# An antibody Fv against a MafI family immunity protein

The target was a MafI family immunity protein from the Bacteroidota/Chlorobiota group. Its binding site was largely helical, with aromatic and aliphatic side chains set among acidic ones.

Target sequence: MDTNDLSEQTYRAILIEAESFNHDLTTHFGYLSYECENEDDYIVKAEEMVHEFLGYDEAEIDDLFFGDPPEKEGFHKALHAILENIQEVKKIAPEDREFD

Starting Fv: VH: QVQLVESGGGVVRPGRSLRLSCAASGFTFSDSKMNWVRQAPGKGLEWVAYISTGGSKTYYRDSVKGRFTISRDDSKNTLYLQMNSLRTEDTAVYYCARLGSSSLGLFGYYAGMDVWGLGTTVTVSS VL: DIVMTQSPLSLSVTPGEPASISCRSSQSSEYSFLDRFLDWYLQKPGHSPQLLIYLVSRRASGVPDRFSGSGSGTEYTLKISRVEAEDVGVYYCMQDNFTSRTFGQGTKLEIK

This is the structural model for those sequences.
């Protein structure tokens, strides 16, 4: 699927949040949708990606960004914000999500 | 050594079918996303089709959608392109290409089409 | 549909001199993270294409550091700081939008 197939809630929770931090972070979550069958699969894999990135050391973090890498604390703050947003989206039944 | 070798090209009349094969060696084929890219004589490169790892996702350029089918057999390390209802505008050299990925993290990393085959020629003429 | 427009379409360069090739995407950068998925390929005469640059600015394995890529939004540039005879061929940009891929028309580089 691509990001245009995501509900408004999921798109804002993950892609808008990532973009507010750094465009390169957005590219990772955007690319992820390419690997997913549907939105529920995307939500699961996005949460896994957040947990993976939280475990990265500074060299691994540097490899995620084209320009100067972010400070680890700021990167973790952005990841926790995305993770909290994911937990809120999971509370919304799939039929109640907005597709537009 | 990492290698891709295409086969199955030939000369056919419009409306006929061909099946292209791409044999992979020197890397773990089942872990790789794959593309077909074509080049008409004297023209530029044109993407044709994509297949994900495992084959669950496929995408096609609009002009071949419904006529061409990309597939893979991971047990044979082989990529396929089934081309039905061939047209003269399908005349080209056909390349298979591996979409590279990084080992960074659980979710692969984009590294462009980093390995290309030598190509196989398809000619569709009356 | 994305259209990738390269400029110039043909370039003749004295060995040792710099060269610059531009690529413009027809797609707006609003909501688009696609502006990172821009590659450059070289097709030498009689050969298959080869990857030079991926993700706008990252050199593929074995590519000399005289090749560099830059850009964002809809405008991208490939630079060769000192052109060598082995650099002859056709250069293509390509944007990957996940469900399709679009090449530019190509830029032929010749040695003068």

Every structure and binding outcome here came from computation rather than experiment. Binder residues carry H: or L: for the heavy or light chain, target residues have no prefix, and numbering runs sequentially along each chain. Each design was made from the best one so far, called the parent.

## CDR-H3 and the surrounding loops

With H:F107Y/H:Y109L, the complex was predicted to be more stable than the starting one. H:Phe107 had lain against Leu32, Lys45, Glu48 and Met49; tyrosine kept a ring beside Leu32 and Lys45 and added a hydrogen bond to Glu48. H:Leu109 retained the old contact with His28 and also reached Tyr31. Either edit could have helped, and both were carried forward.

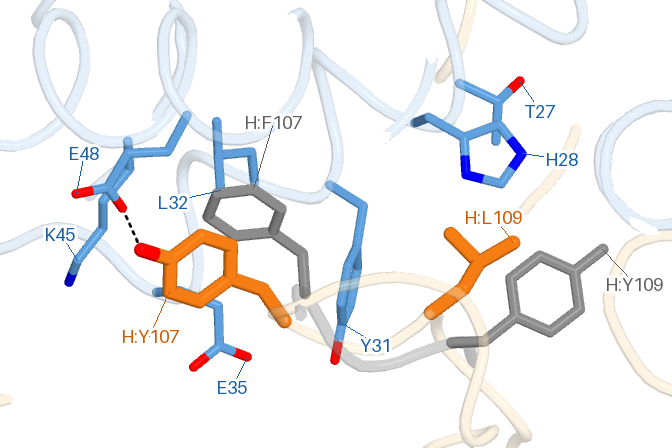
H:F107Y/H:Y109L is shown near His28, Tyr31, Leu32 and Glu48, with old side chains gray, new ones orange and target residues blue. Dashes in these pictures mark polar contacts in a single prediction; a bond that most other predictions lack is treated as absent in the text.

For H:Y50H/H:L109D, computed binding weakened relative to the parent. H:Tyr50 in CDR-H2 had rested on Tyr34, and H:Leu109 on His28 and Tyr31. Neither replacement held a lasting contact, and the binder shifted. Aspartate, costly to strip of water, probably suited this aromatic patch poorly, though its effect was not isolated.

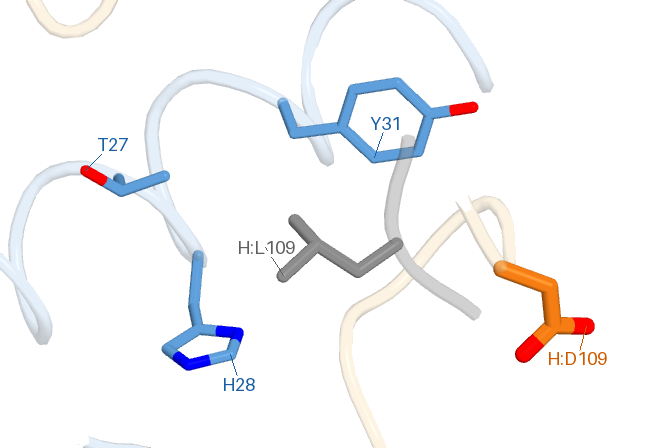
H:L109D is shown with Thr27, His28 and Tyr31.

By the model's reckoning, H:Y107F/L:R58K was a weaker binder than the parent. Phenylalanine still lay against Leu32 and Lys45 but lacked the hydroxyl that had bonded to Glu48. In CDR-L2, lysine preserved arginine's contacts with Phe66 and the Asp63 backbone. CDR-H3 also lost contacts with His28, Tyr56 and Asp63, and the blame could not be assigned to either edit.

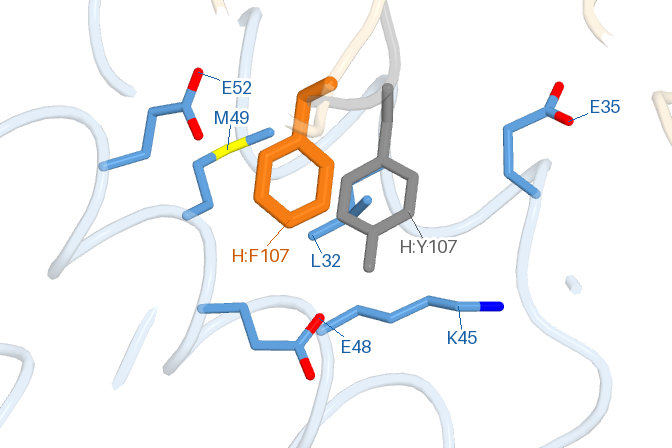
H:Y107F is shown with Leu32, Lys45, Glu48 and Met49.

In the H:L104R/L:F98G variant, the modelled association was stronger than in the parent. H:Leu104 had touched Asp63 and Leu64; arginine instead lay along Tyr56, bonded to the Gly55 backbone and formed a salt bridge with Glu60, a sensible match for an acidic surface. In CDR-L3, glycine gave up most of phenylalanine's contact with Gly30, Tyr31 and Tyr34. The binder moved, losing the salt bridge from H:Lys33 to Glu35 while H:Tyr50 bonded to Glu35 and H:Tyr59 to the Tyr34 backbone. The new charge, the freed space or both may have favored this arrangement, which became the parent.

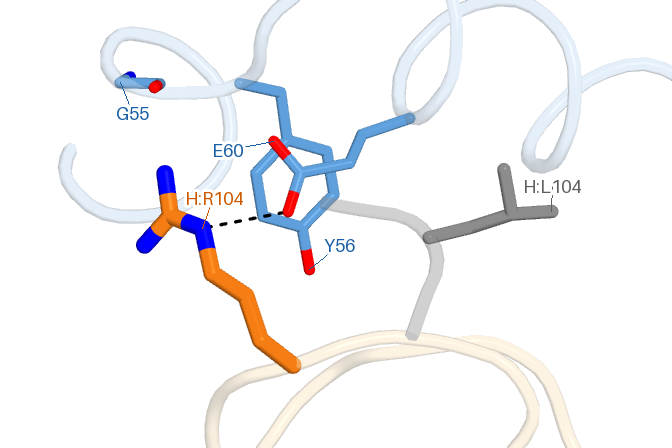
H:L104R is shown with Gly55, Tyr56 and Glu60, the old binder overlaid on the new pose.

## The aromatic residues of CDR-L1 and CDR-H3

L:F33Y/L:R36Y was predicted to be a wash. L:Tyr33 kept phenylalanine's packing and added a hydrogen bond to Thr3, though the backbone bond to Thr27 disappeared. L:Tyr36 replaced arginine's salt bridge to Asp24 with a hydrogen bond and stayed against Thr27 and Phe66. A gain and a loss may have cancelled, and the parent was retained.

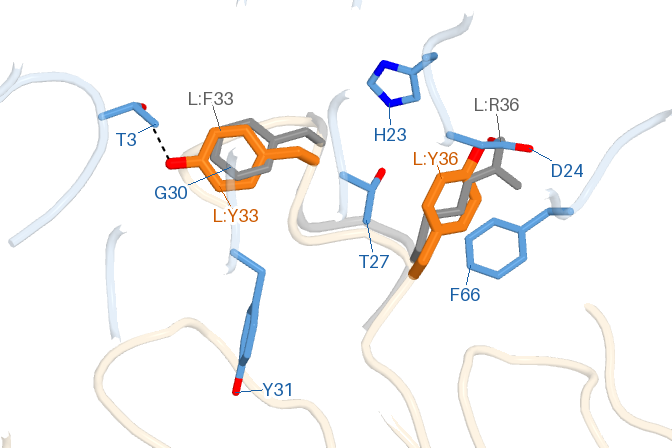
L:F33Y/L:R36Y is shown with Thr3, Asp24, Thr27 and Phe66.

Once the binder acquired L:F33N, the complex was expected to be less stable. The phenylalanine ring had spanned Thr3, Thr27, Gly30 and Tyr34, whereas the small, polar asparagine reached only Thr26. A helical glycine such as Gly30 leaves a shallow hollow, which a broad ring probably filled better.

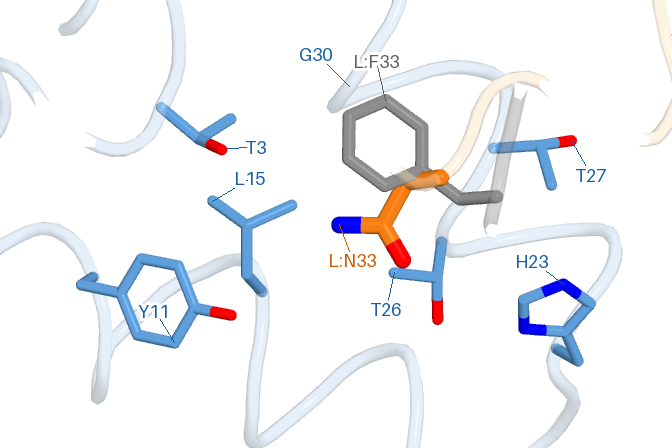
L:F33N is shown with Thr3, Thr26, Thr27 and Gly30.

For H:Y107E/H:G108I, the prediction was weakened binding. Glutamate lost tyrosine's hold on Leu32, Glu48, Met49 and Glu52, plausibly because the acidic residues repelled it. H:Ile108 reached Met49, Glu52 and Phe53 where glycine had only grazed the target, but the added packing did not rescue the pair.

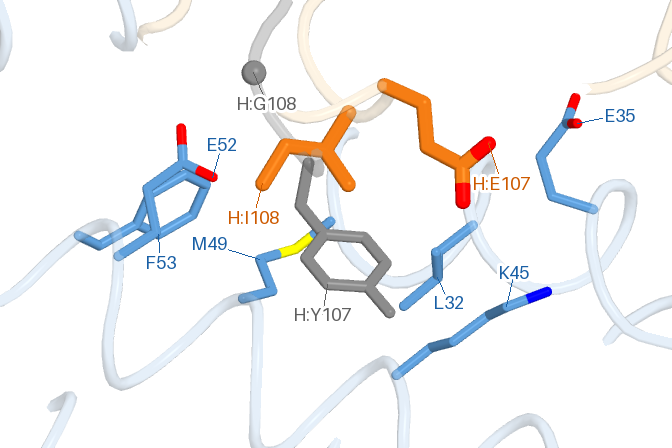
H:Y107E/H:G108I is shown with Leu32, Met49, Glu52 and Phe53, the old binder overlaid on the new pose.

## CDR-L2, CDR-L3 and the edges of the site

The model rated L:R58W/L:N97V a weaker binder than the parent. L:Arg58 had hydrogen-bonded to the backbone of Asp63 and Phe65; tryptophan leaned on Asp63 and Phe66 without those bonds. L:Val97, like the asparagine before it, merely brushed Tyr34, so the lost arginine bonds were the likelier cause.

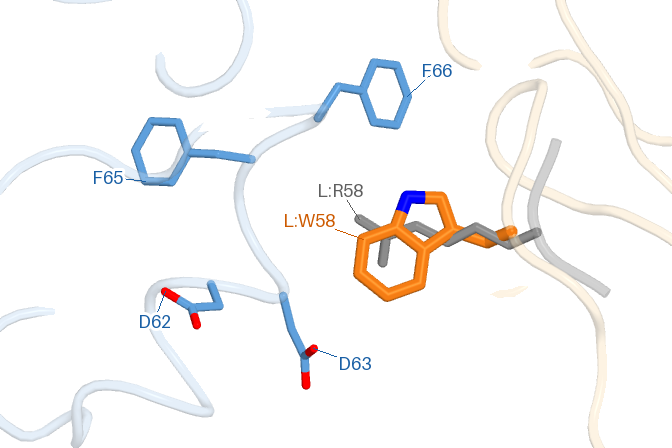
L:R58W is shown with Asp63, Phe65 and Phe66.

In the H:S103K/L:G98S variant, the predicted hold on the target was weaker than in the parent. Neither H:Ser103 nor its replacement engaged the target steadily. L:Ser98 met Tyr34 more closely than glycine had, but H:Tyr59 lost its bond to that residue's backbone and H:Lys57 left Glu35. Even a small side chain here may have disturbed CDR-H2, although the edits were not separated.

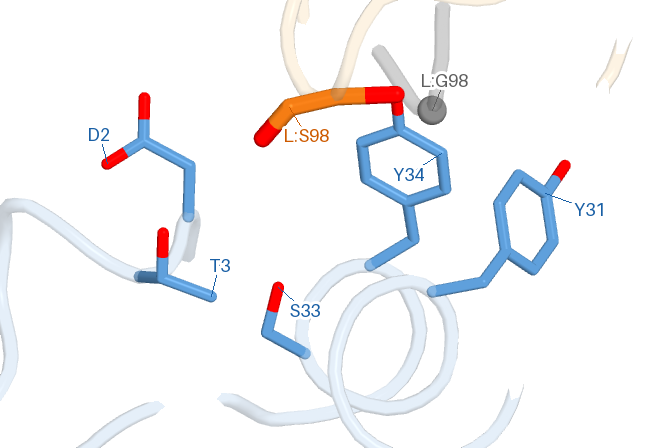
L:G98S is shown with Tyr31, Ser33 and Tyr34.

H:G105H was computed to make little difference and was not kept. Histidine settled against Glu52 and Tyr56, where glycine had only skimmed Glu52, but H:Arg104 lost its own packing with Tyr56. One contact seemed to have been traded for another.

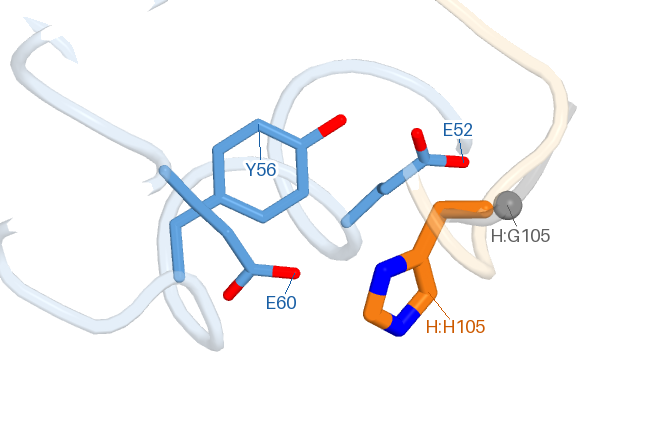
H:G105H is shown with Glu52, Tyr56 and Glu60.

With L:S32D, the complex was predicted to be about as stable as before, and the parent stood. This CDR-L1 serine had scarcely reached His23, and aspartate found no steady partner. Contacts came and went elsewhere, but the position itself appeared to contribute little.

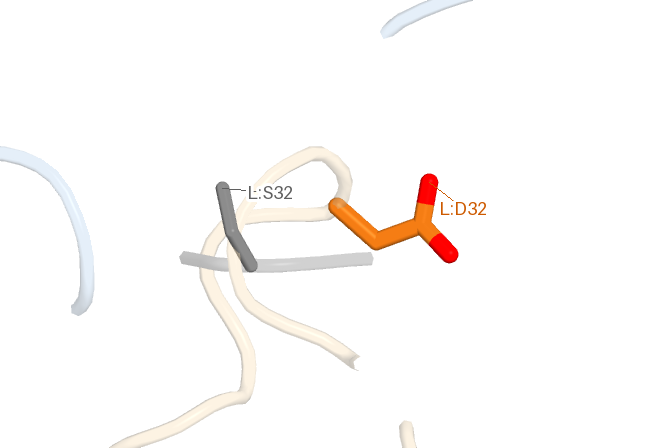
L:S32D is shown with the old binder overlaid on the new pose and no target residue near enough to draw.

For H:K57R/L:G98F, computed binding fell far below the parent's. H:Arg57 lay against Glu35 much as lysine had. The restored L:Phe98 met Tyr31 and Tyr34, yet L:Asp96 lost its hydrogen bond to Tyr31, and H:Arg104 its packing with Tyr56 and Glu60. The ring may have crowded the shifted interface, though a cost from H:Arg57 could not be excluded.

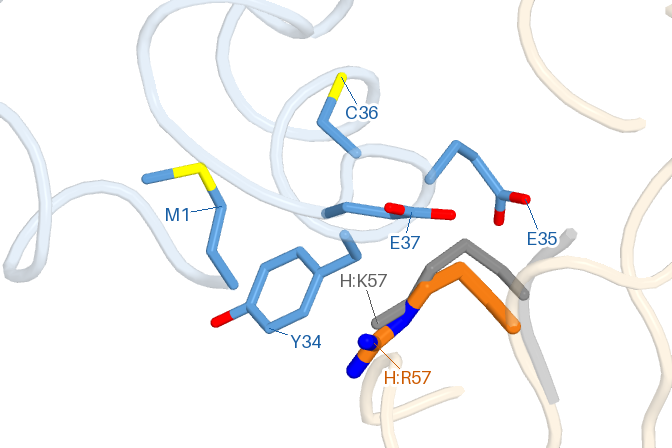
H:K57R is shown with Tyr34, Glu35, Cys36 and Glu37.

By the model's reckoning, L:G98E was a far weaker binder than the parent. Where glycine had sat lightly beside Tyr31 and Tyr34, glutamate brought a negative charge close to Asp2, and H:Arg104 again left Tyr56. Repulsion probably contributed, but the setbacks in designs carrying serine or phenylalanine here suggested that bulk mattered too.

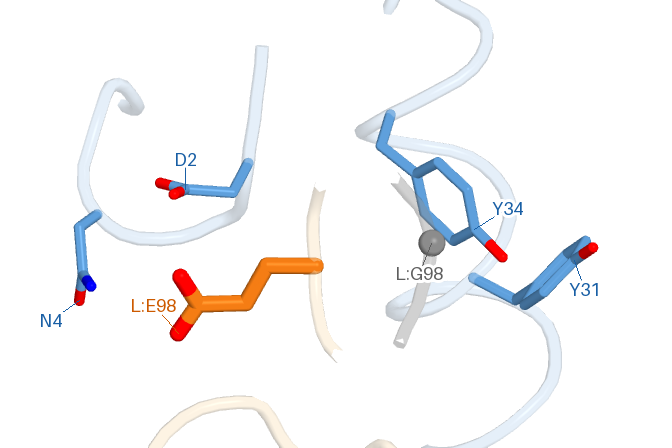
L:G98E is shown with Asp2, Asn4, Tyr31 and Tyr34.

## Across the helical face

In the H:Y107F/L:Y31G variant, modelled binding was about as strong as in the parent, which was retained. H:Phe107 lost the hydrogen bond to Glu48 but preserved the ring's packing and the backbone bond to Glu52. L:Tyr31 had only grazed Asn4, and glycine made no steady contact. The ring of H:Tyr107 thus seemed more important than its hydroxyl, at least in this pose.

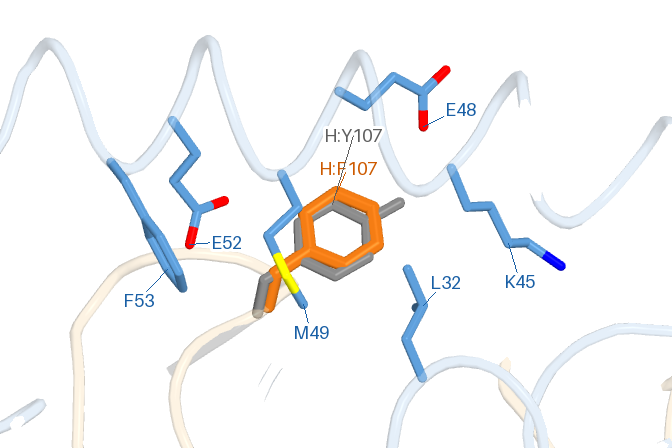
H:Y107F is shown with Leu32, Glu48, Met49 and Glu52.

L:F33Y alone was predicted to be an improvement. The ring stayed on Thr3, Thr27 and Gly30, gave up Tyr34 and gained a hydrogen bond to Thr3. Nearby, L:Tyr31 bonded to Asp2, although L:Glu30 also approached that like charge. The new bonds near the target's amino terminus probably outweighed the costs, and this design became the parent. Its contrast with L:F33Y/L:R36Y implied that replacing L:Arg36 had offset the benefit.

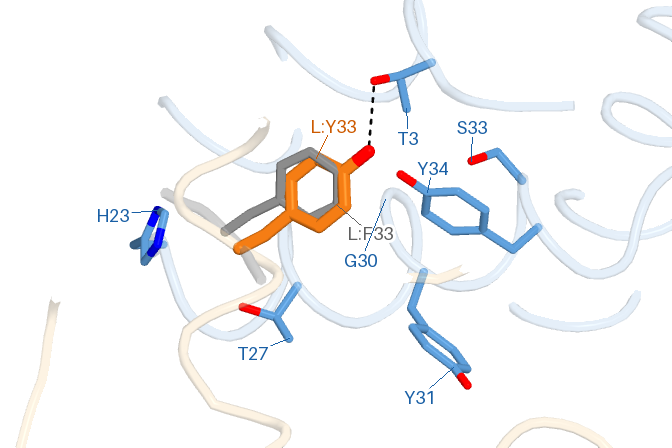
L:F33Y is shown with Thr3, Thr27, Gly30 and Tyr34.

With H:S103R/L:Y33F, the complex was expected to be less stable. H:Ser103 had hardly touched Tyr56, whereas arginine lay against it and formed salt bridges with Glu60 and Asp63. L:Phe33, however, lost the bond to Thr3, undoing the preceding edit. Surface salt bridges compete with water and often yield little, which may explain why they did not compensate.

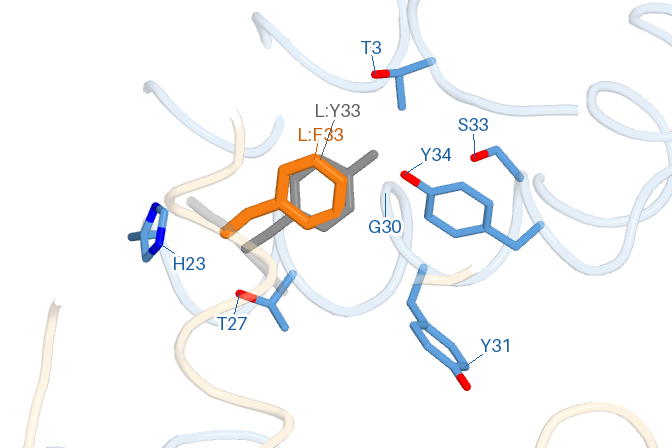
L:Y33F is shown with Thr3, Thr27, Tyr31 and Tyr34.

For L:R58K, predicted binding weakened relative to the parent. Lysine kept the backbone bonds to Asp63 and Phe65 and added another to Asp62, but both it and H:Leu109 lost contact with Phe66. Arginine's flat guanidinium group probably fitted this site better than an amine. The same edit might have accounted for the H:Y107F/L:R58K result, although lysine had still touched Phe66 there, so that contact alone did not explain both.

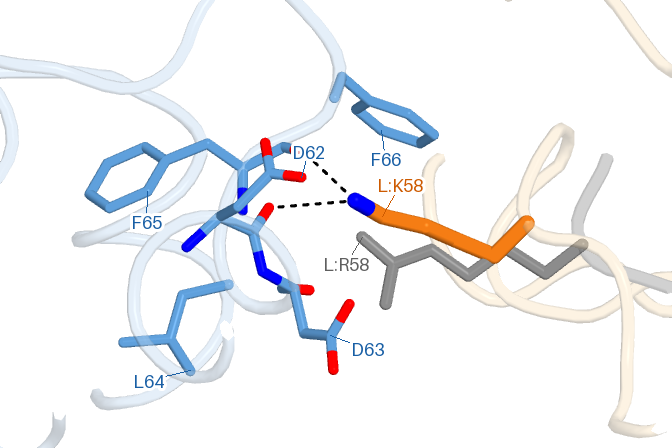
L:R58K is shown with Asp62, Asp63, Phe65 and Phe66.

## The interface as a whole

The best design carried H:L104R/H:F107Y/H:Y109L/L:F33Y/L:F98G. Its predicted binding ranked far above that of the starting Fv, and its interface was modelled with moderate confidence.

Final Fv: VH: QVQLVESGGGVVRPGRSLRLSCAASGFTFSDSKMNWVRQAPGKGLEWVAYISTGGSKTYYRDSVKGRFTISRDDSKNTLYLQMNSLRTEDTAVYYCARLGSSSRGLYGLYAGMDVWGLGTTVTVSS VL: DIVMTQSPLSLSVTPGEPASISCRSSQSSEYSYLDRFLDWYLQKPGHSPQLLIYLVSRRASGVPDRFSGSGSGTEYTLKISRVEAEDVGVYYCMQDNGTSRTFGQGTKLEIK

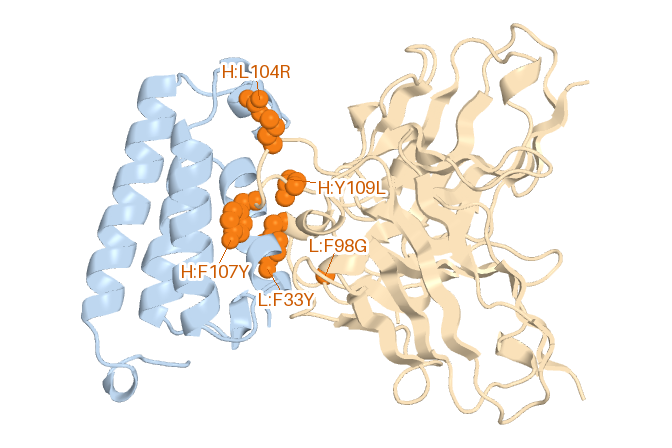
The final complex is shown with the target pale blue, the binder pale orange and side chains that differ from the start as orange spheres.

The predictions favored aromatic rings on two patches of the target. At H:107, tyrosine covered Leu32 and the surface from Lys45 to Glu52, with phenylalanine apparently tolerated in the later pose. At L:33, tyrosine covered Thr27 and Gly30 while bonding to Thr3, and it outranked both phenylalanine and asparagine. Arginine was preferred at L:58, beside Asp63 and Phe66, and probably at L:36. Glycine fared best at L:98. Arginine at H:104 facing Glu60 and leucine at H:109 against His28 also belonged to the favored set, though only paired edits supported them.

The predictions argued against acidic side chains at L:98 and, less directly, at H:107 and H:109. They also gave little reason to add contacts for their own sake, since new packing or salt bridges often brought no net gain when an established interaction was lost.